# Mutating an antibody against RsfS

One loop aspartate stands out on the bacterial ribosomal silencing factor RsfS: side chains from both halves of the starting antibody Fv converge on it. All complexes here are modelled, so every binding outcome is a prediction rather than a measurement.

Target: MEPTQKAIYAAQAASDGKAENVVVLDVDDISNVTHYYVIFTGLSTTHLRALAKQLEDKMREGGDKPTRIDGTHSANWVVYDYGSVVIHGMLEETRKHYDLERLWGDAPRVDWENIA

Starting design: VH: QVQLQQSDAELVKPGASVKISCKASGYTNTNYLIHWVKQKPEQGLEWIGYIVPQKGKAKYNEKFKGKATLTADKSSSTAYMQLNSLTSEDSAVYFCKMGNFGYWGQGTTLTVSS VL: DIVMTQSQKFMSTSLGNRVSVTCKASQNVHYFLAWFQQKPGQSPKTLIYSATSRDSGVPDRFTGSGSGTDFTLTINNVQSEDLAEYFCQQKNKVPRTFGGGTKLEIK

Backbone model:
Amino acid sequence: MEPTQKAIYAAQAASDGKAENVVVLDVDDISNVTHYYVIFTGLSTTHLRALAKQLEDKMREGGDKPTRIDGTHSANWVVYDYGSVVIHGMLEETRKHYDLERLWGDAPRVDWENIA
Amino acid sequence: QVQLQQSDAELVKPGASVKISCKASGYTNTNYLIHWVKQKPEQGLEWIGYIVPQKGKAKYNEKFKGKATLTADKSSSTAYMQLNSLTSEDSAVYFCKMGNFGYWGQGTTLTVSS
Amino acid sequence: DIVMTQSQKFMSTSLGNRVSVTCKASQNVHYFLAWFQQKPGQSPKTLIYSATSRDSGVPDRFTGSGSGTDFTLTINNVQSEDLAEYFCQQKNKVPRTFGGGTKLEIK
Repeated sequence: MEPTQKAIYAAQAASDGKAENVVVLDVDDISNVTHYYVIFTGLSTTHLRALAKQLEDKMREGGDKPTRIDGTHSANWVVYDYGSVVIHGMLEETRKHYDLERLWGDAPRVDWENIA
Repeated sequence: QVQLQQSDAELVKPGASVKISCKASGYTNTNYLIHWVKQKPEQGLEWIGYIVPQKGKAKYNEKFKGKATLTADKSSSTAYMQLNSLTSEDSAVYFCKMGNFGYWGQGTTLTVSS
Repeated sequence: DIVMTQSQKFMSTSLGNRVSVTCKASQNVHYFLAWFQQKPGQSPKTLIYSATSRDSGVPDRFTGSGSGTDFTLTINNVQSEDLAEYFCQQKNKVPRTFGGGTKLEIK
């Protein structure tokens, strides 16, 4: 998938799985690591594990597999590295604590909900 | 400590152009956005756009396309905003701002008079 | 464009009181809202980002709350240095629009 399509697909998958506060940030101009961050909140560690499986399955349908998945042991914060897209799934307290939005929150938002 | 130093106040005639500068110092990370904001008395704040100095790419409020041109010189850590075809409606204080961090320039007052 | 409305243009209060400044978005901005303070003759200063997170060096008597369309900046134990104008700004969609401002006066 093209990077933008990959990011939108991931966000839709997270939303379909009932993740909260799903955000897609276009960081291409300010990051040397990736093109997009997808950030979402899970309601519990069980929910984050279910989202991890659903997301991985959905991305595989689109023809993508992760380069790496980190943080699955703690289940508080899971990082999915798809190269051009890095996905962060976190519990709300974890998301506020690490505050990724402070560094990247000024990046343009991608409208992932209303794509035709 | 990070500082954003803007160029001095300008007094210009209608129809002219002006180029306002914003020099960043005390910041070593080159991956940042410089935003530009217009403030008129009693009319509040308007976001003009931003530039990515490292990449030279800019994004604009549609209202300011054609009015404002954002550029940067990464070797001098300086962002620029050019305002074209000036009218009295362009008289305002213009601020630059560094990204999500709380660093603002001191403001540059532009007065367009006949 | 997302319209940000601060319905109270002026507010008066006394030292030590609690005051709340409101901001309403014309459409959902989730939590992508910032609050700024501008003292007379000065540049704006970031108080709150992401609706509820205080910027570095901001006293904890400033609190942000809300999400979606309705947002509040609460100032507890108002001090004389809080004499300023307060603006909200949404960062959800381009153009990133500001509220009209609320001027806080201290009796």

That aspartate is D106. Target residues have no prefix, while H: and L: mark the antibody's heavy and light chains, each numbered sequentially. Each mutant is built on and compared with the baseline, the best design so far, and replaces it only by outperforming it.

## H:Y50->I

H:Y50, in CDR-H2, grazes P108. How does isoleucine compare?

Result: The mutant underperforms in silico. It yields no reliable pose, and so faint a contact does not explain the loss.

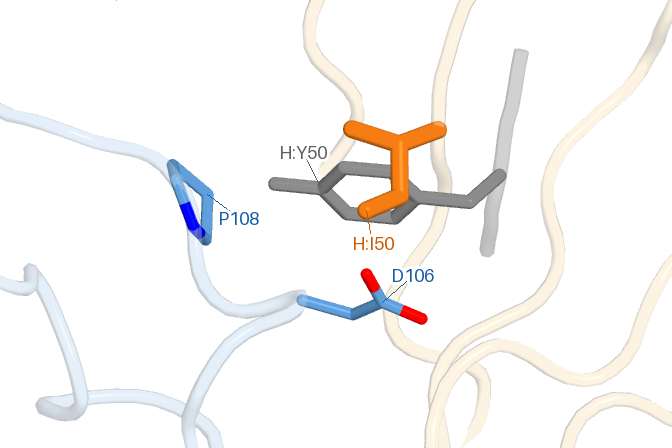
H:Y50->I near D106 and P108, with the old side chain gray, the new one orange and target residues blue. Each close-up shows one of several predicted models, with close polar atoms joined by dashes; a bond that most other predictions lack is treated as absent in the text.

## H:K57->R, L:H30->K, L:F32->A

H:K57 in CDR-H2 salt-bridges D29. In CDR-L1, L:H30 brushes E113 and L:F32 rests against V23 and R109. What do arginine, lysine and alanine bring?

Result: The trio outperforms in silico and becomes the baseline. H:R57 keeps the D29 bridge, L:K30 forms one with E113, and L:A32 just reaches R109. The added charge pair may outweigh the lost packing, though no mutation is tested separately.

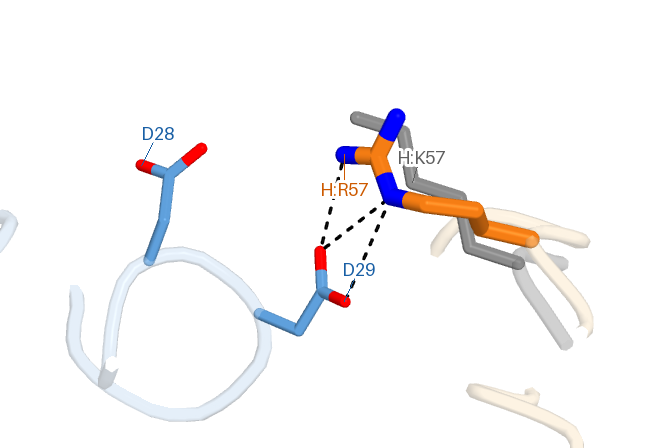
H:K57->R beside D28 and D29.

## H:F101->I, L:K30->G, L:R96->K

H:F101 in CDR-H3 lies against L103, L:K30 pairs with E113, and L:R96 in CDR-L3 holds D106 by both carboxylate and backbone. What happens with three smaller side chains?

Result: In silico, this mutant underperforms by far, with no dependable pose. Glycine cannot keep the E113 bridge, but any of the three could be responsible.

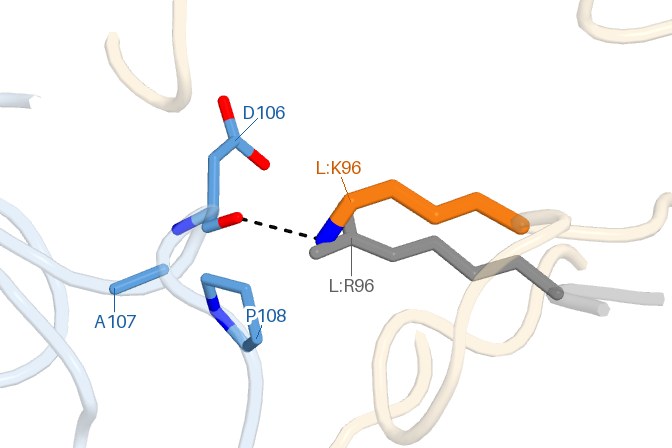
L:R96->K with D106, A107 and P108.

## H:V52->S

H:V52 in CDR-H2 sits against D29. How does serine fare there?

Result: Serine outperforms valine in silico and is kept. It still contacts D29 and now hydrogen-bonds to its backbone. H:Y50 gains a hydrogen bond to D29, and H:K55 and H:R57 gain bonds to the S31 and D28 backbones, while H:N31 leaves I30. A small hydroxyl probably lets the two polar loops fit more closely.

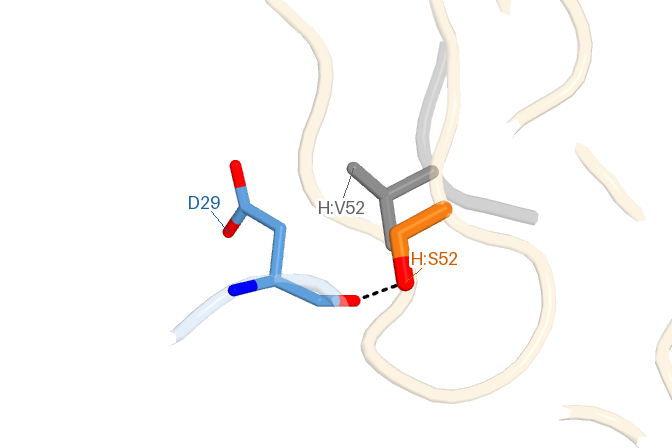
H:V52->S next to D29.

## H:Y50->S, L:R96->I

H:Y50 now bonds to D29 and leans on P108, while L:R96 still holds D106. What follows from serine and isoleucine?

Result: The pair underperforms heavily in silico and cannot be placed with confidence. Serine's short reach and isoleucine's lack of polar groups are both plausible causes.

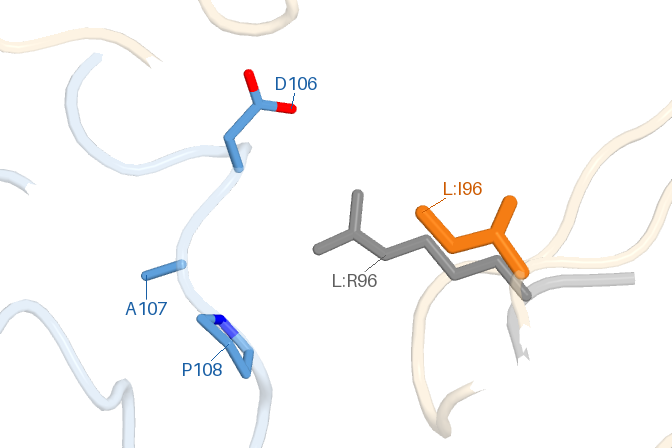
L:R96->I near D106, A107 and P108.

## H:S52->Y, H:K55->S, H:K59->Y

In CDR-H2, H:S52 bonds to D29, H:K55 bonds to D28, S31 and N32, and H:K59 skims P108. How do two tyrosines and a serine compare?

Result: They greatly underperform in silico, leaving the pose uncertain. H:Y52 may crowd D29, and H:S55 may be too short to keep lysine's hydrogen bonds.

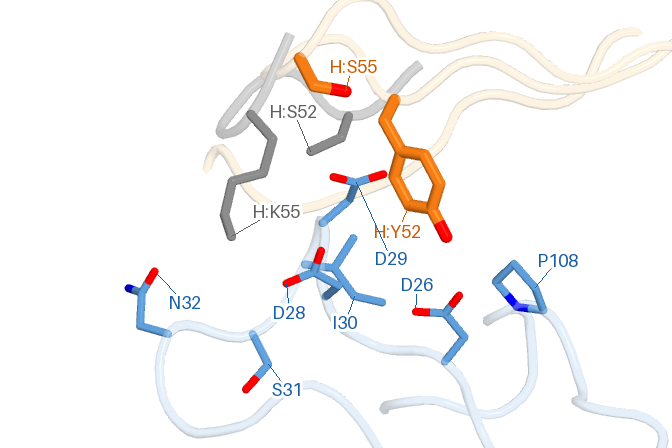
H:K55->S and H:S52->Y with target residues including D28, D29, S31 and N32.

## H:K55->E, H:R57->Y, H:N100->Y

H:K55 lies against D29, and H:R57 salt-bridges D28 and D29. H:N100 in CDR-H3 lightly meets I30, R102, L103 and D106. What do a glutamate and two tyrosines do?

Result: By a wide margin, the mutant underperforms in silico. No reliable pose emerges, but removing two positive charges and adding a negative one likely suits this acidic loop poorly.

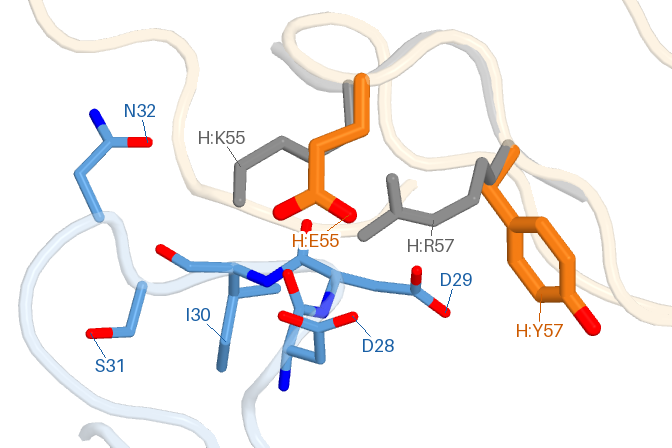
H:K55->E and H:R57->Y, overlaid on the baseline's pose, beside D28 through N32.

## H:L33->F, H:S52->H

H:L33 in CDR-H1 nestles against D29 and I30, and H:S52 bonds to the D29 backbone. What if both carry rings?

Result: The double mutant underperforms severely in silico. With no trustworthy pose, crowding around D29 is only a guess.

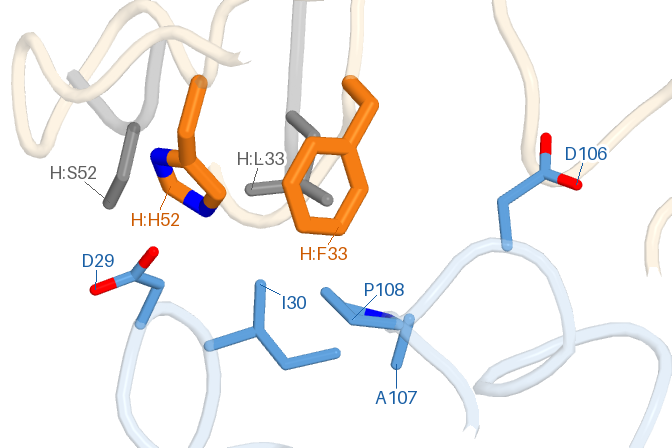
H:L33->F and H:S52->H with D29, I30 and D106 through P108.

## L:Y31->F

L:Y31 in CDR-L1 rests on N21. Does its hydroxyl matter?

Result: The mutant matches the baseline in silico, and tyrosine stays. Phenylalanine keeps the N21 contact, while H:L33 and H:N100 settle against D106. The ring alone appears sufficient.

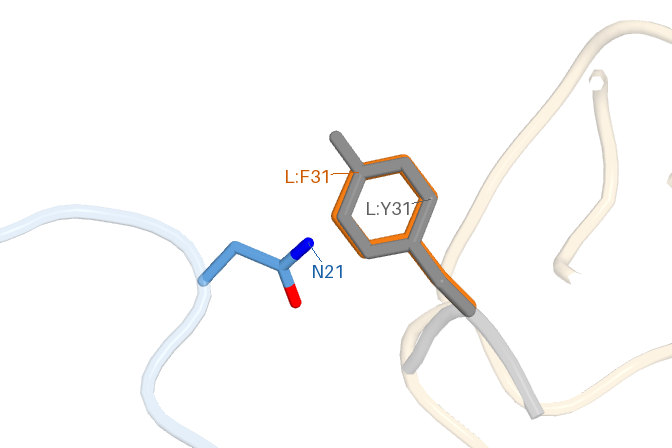
L:Y31->F beside N21.

## H:G99->H, L:Y49->F

H:G99 in CDR-H3 scarcely reaches D106. Framework residue L:Y49 hydrogen-bonds to D99 and contacts R102. What changes with histidine and phenylalanine?

Result: This mutant underperforms sharply in silico. H:H99 presses on D106, H:K97 gains a salt bridge to it, and L:F49 touches D99, E101 and R102 without the hydrogen bond. Losing that bond, or accommodating histidine, may cost more than the new contacts return.

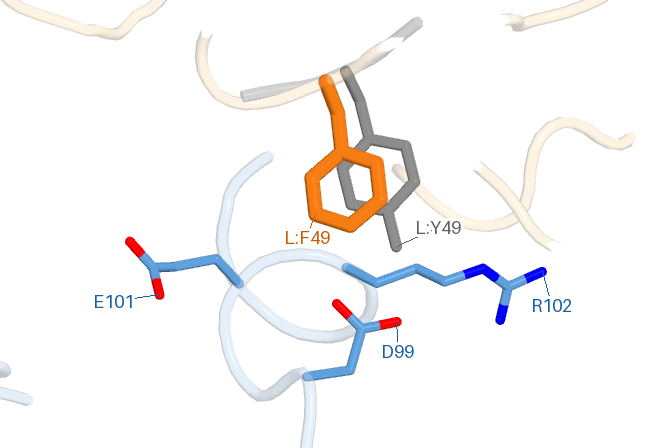
L:Y49->F among D99, E101 and R102.

## H:Q54->L, L:R96->Y

H:Q54 in CDR-H2 brushes I30 and N32, and L:R96 makes a salt bridge and a backbone hydrogen bond with D106. How do leucine and tyrosine fare?

Result: Together they outperform in silico, and both carry forward. H:L54 lies along I30, S31 and N32, whereas L:Y96 only grazes P108. H:K55 gains a D28 salt bridge, while H:Y50 and H:R57 each lose a hydrogen bond. Leucine's packing may offset the lost arginine contacts, especially as L:K91 still pairs with D106.

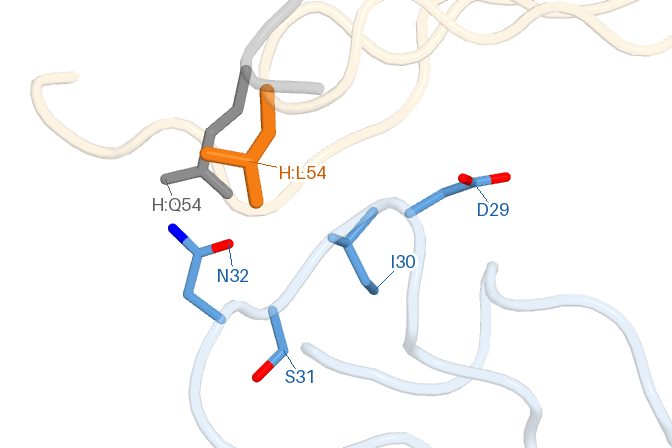
H:Q54->L alongside D29 through N32.

## H:L33->N, H:G99->P, L:S56->A

H:L33 contacts I30 and D106, H:G99 skims D106, and L:S56 in CDR-L2 skims R102. What do asparagine, proline and alanine offer?

Result: The combination underperforms in silico. Proline meets D106 and alanine changes little, but H:N33 makes only faint contact and H:H35 loses its D106 hydrogen bond. These losses may outweigh the gains, which include a restored bond from H:Y50 to D29.

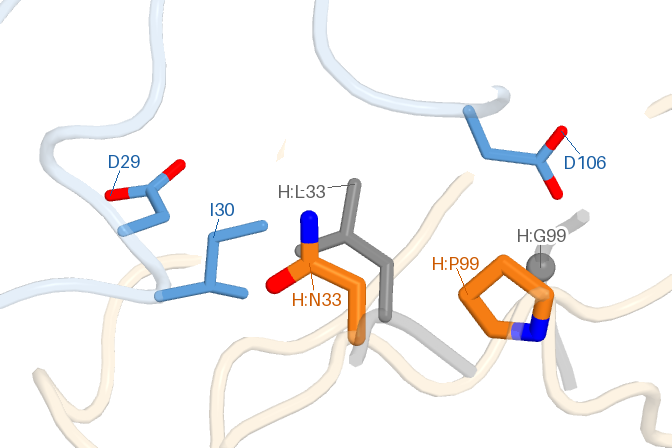
H:L33->N and H:G99->P near D29, I30 and D106.

## L:S50->N, L:D55->N, L:S56->Y

In CDR-L2, L:S50 just reaches R109, L:D55 salt-bridges R102, and L:S56 brushes that same arginine. What comes of two asparagines and a tyrosine?

Result: The mutant outperforms in silico and takes over as baseline. L:N50 hydrogen-bonds to E101 and R109, while L:N55 and L:Y56 make no lasting target contact. An amide can both donate and accept hydrogen bonds, which may repay the lost bridge, although its contribution is not isolated.

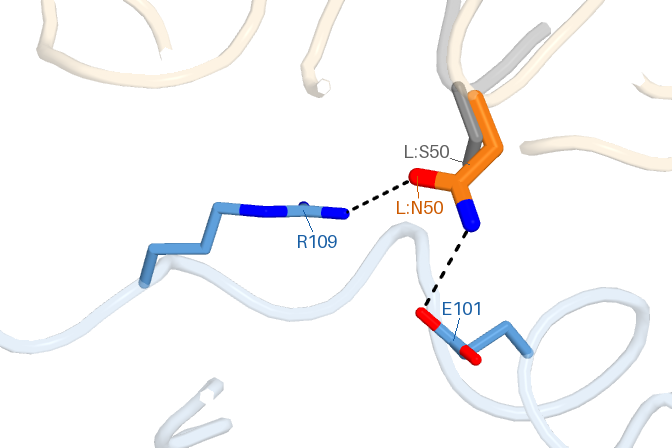
L:S50->N with E101 and R109.

## H:R57->Y

H:R57 salt-bridges D28 and D29. What does tyrosine do as the sole mutation?

Result: Tyrosine greatly underperforms arginine in silico. It touches D29 but forms neither bridge, and H:L54 loses N32 as H:N31 gains W104. The aspartate pair apparently favors a positive partner.

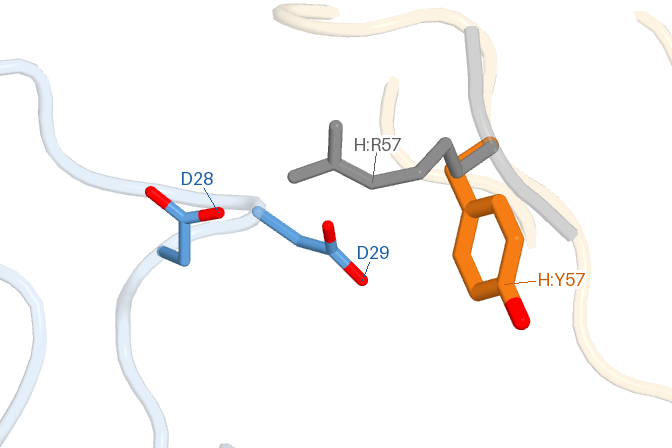
H:R57->Y beside D28 and D29.

## H:F101->Y, L:A32->L

H:F101 rests on L103, and L:A32 now sits against R109. How do an added hydroxyl and a longer aliphatic side chain fare?

Result: In silico, the pair underperforms by a large margin. H:Y101 shifts to R102 and L:L32 stays on R109. Despite new contacts from CDR-H1, L:Y31 loses N21 and L:N50 loses its E101 bond. Either larger side chain could be displacing its neighbors.

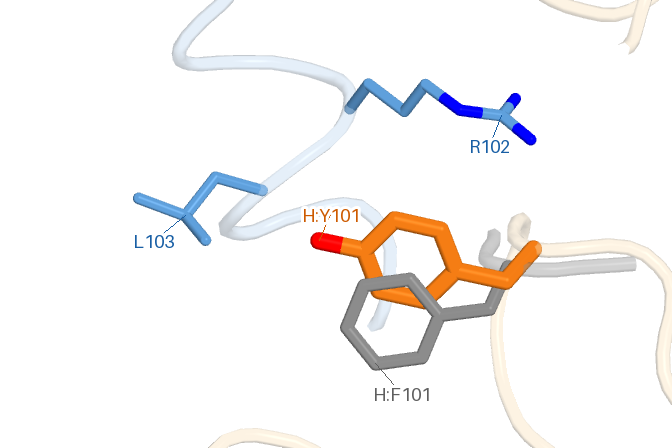
H:F101->Y near R102 and L103.

## What RsfS wants from a binder

The best design, which far outperforms the start in silico, carries H:V52->S, H:Q54->L, H:K57->R, L:H30->K, L:F32->A, L:S50->N, L:D55->N, L:S56->Y and L:R96->Y.

Final design: VH: QVQLQQSDAELVKPGASVKISCKASGYTNTNYLIHWVKQKPEQGLEWIGYISPLKGRAKYNEKFKGKATLTADKSSSTAYMQLNSLTSEDSAVYFCKMGNFGYWGQGTTLTVSS VL: DIVMTQSQKFMSTSLGNRVSVTCKASQNVKYALAWFQQKPGQSPKTLIYNATSRNYGVPDRFTGSGSGTDFTLTINNVQSEDLAEYFCQQKNKVPYTFGGGTKLEIK

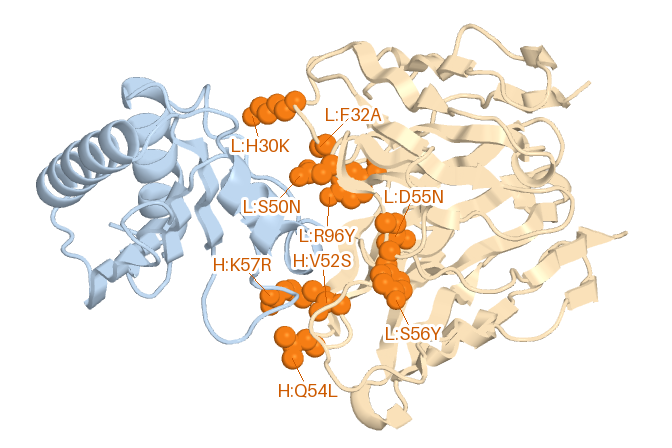
The final complex, with the target pale blue, the binder pale orange and side chains that differ from the start as orange spheres.

The predictions favor a CDR-H2 that complements the acidic loop from D28 to N32. Single mutations support a small polar H:S52, a positive H:R57 and an aromatic H:Y50, which rests on P108. Contacts also suggest value in positive H:K55 and hydrophobic H:L54.

Elsewhere the evidence comes mostly from contacts and combined mutations. The favored design surrounds D106 with H:L33, H:H35 and L:K91, and does without arginine at L:96. It pairs L:K30 with E113, sets H:F101 against L103, and offers hydrogen bonds from L:Y49 to D99 and from L:N50 to E101 and R109. Either tyrosine or phenylalanine serves at L:31.

The predictions argue against removing positive charge opposite D28 and D29. More tentatively, they disfavor adding bulk at H:52, H:99 or L:32, replacing H:L33 or H:F101, and dropping the L:Y49 hydroxyl.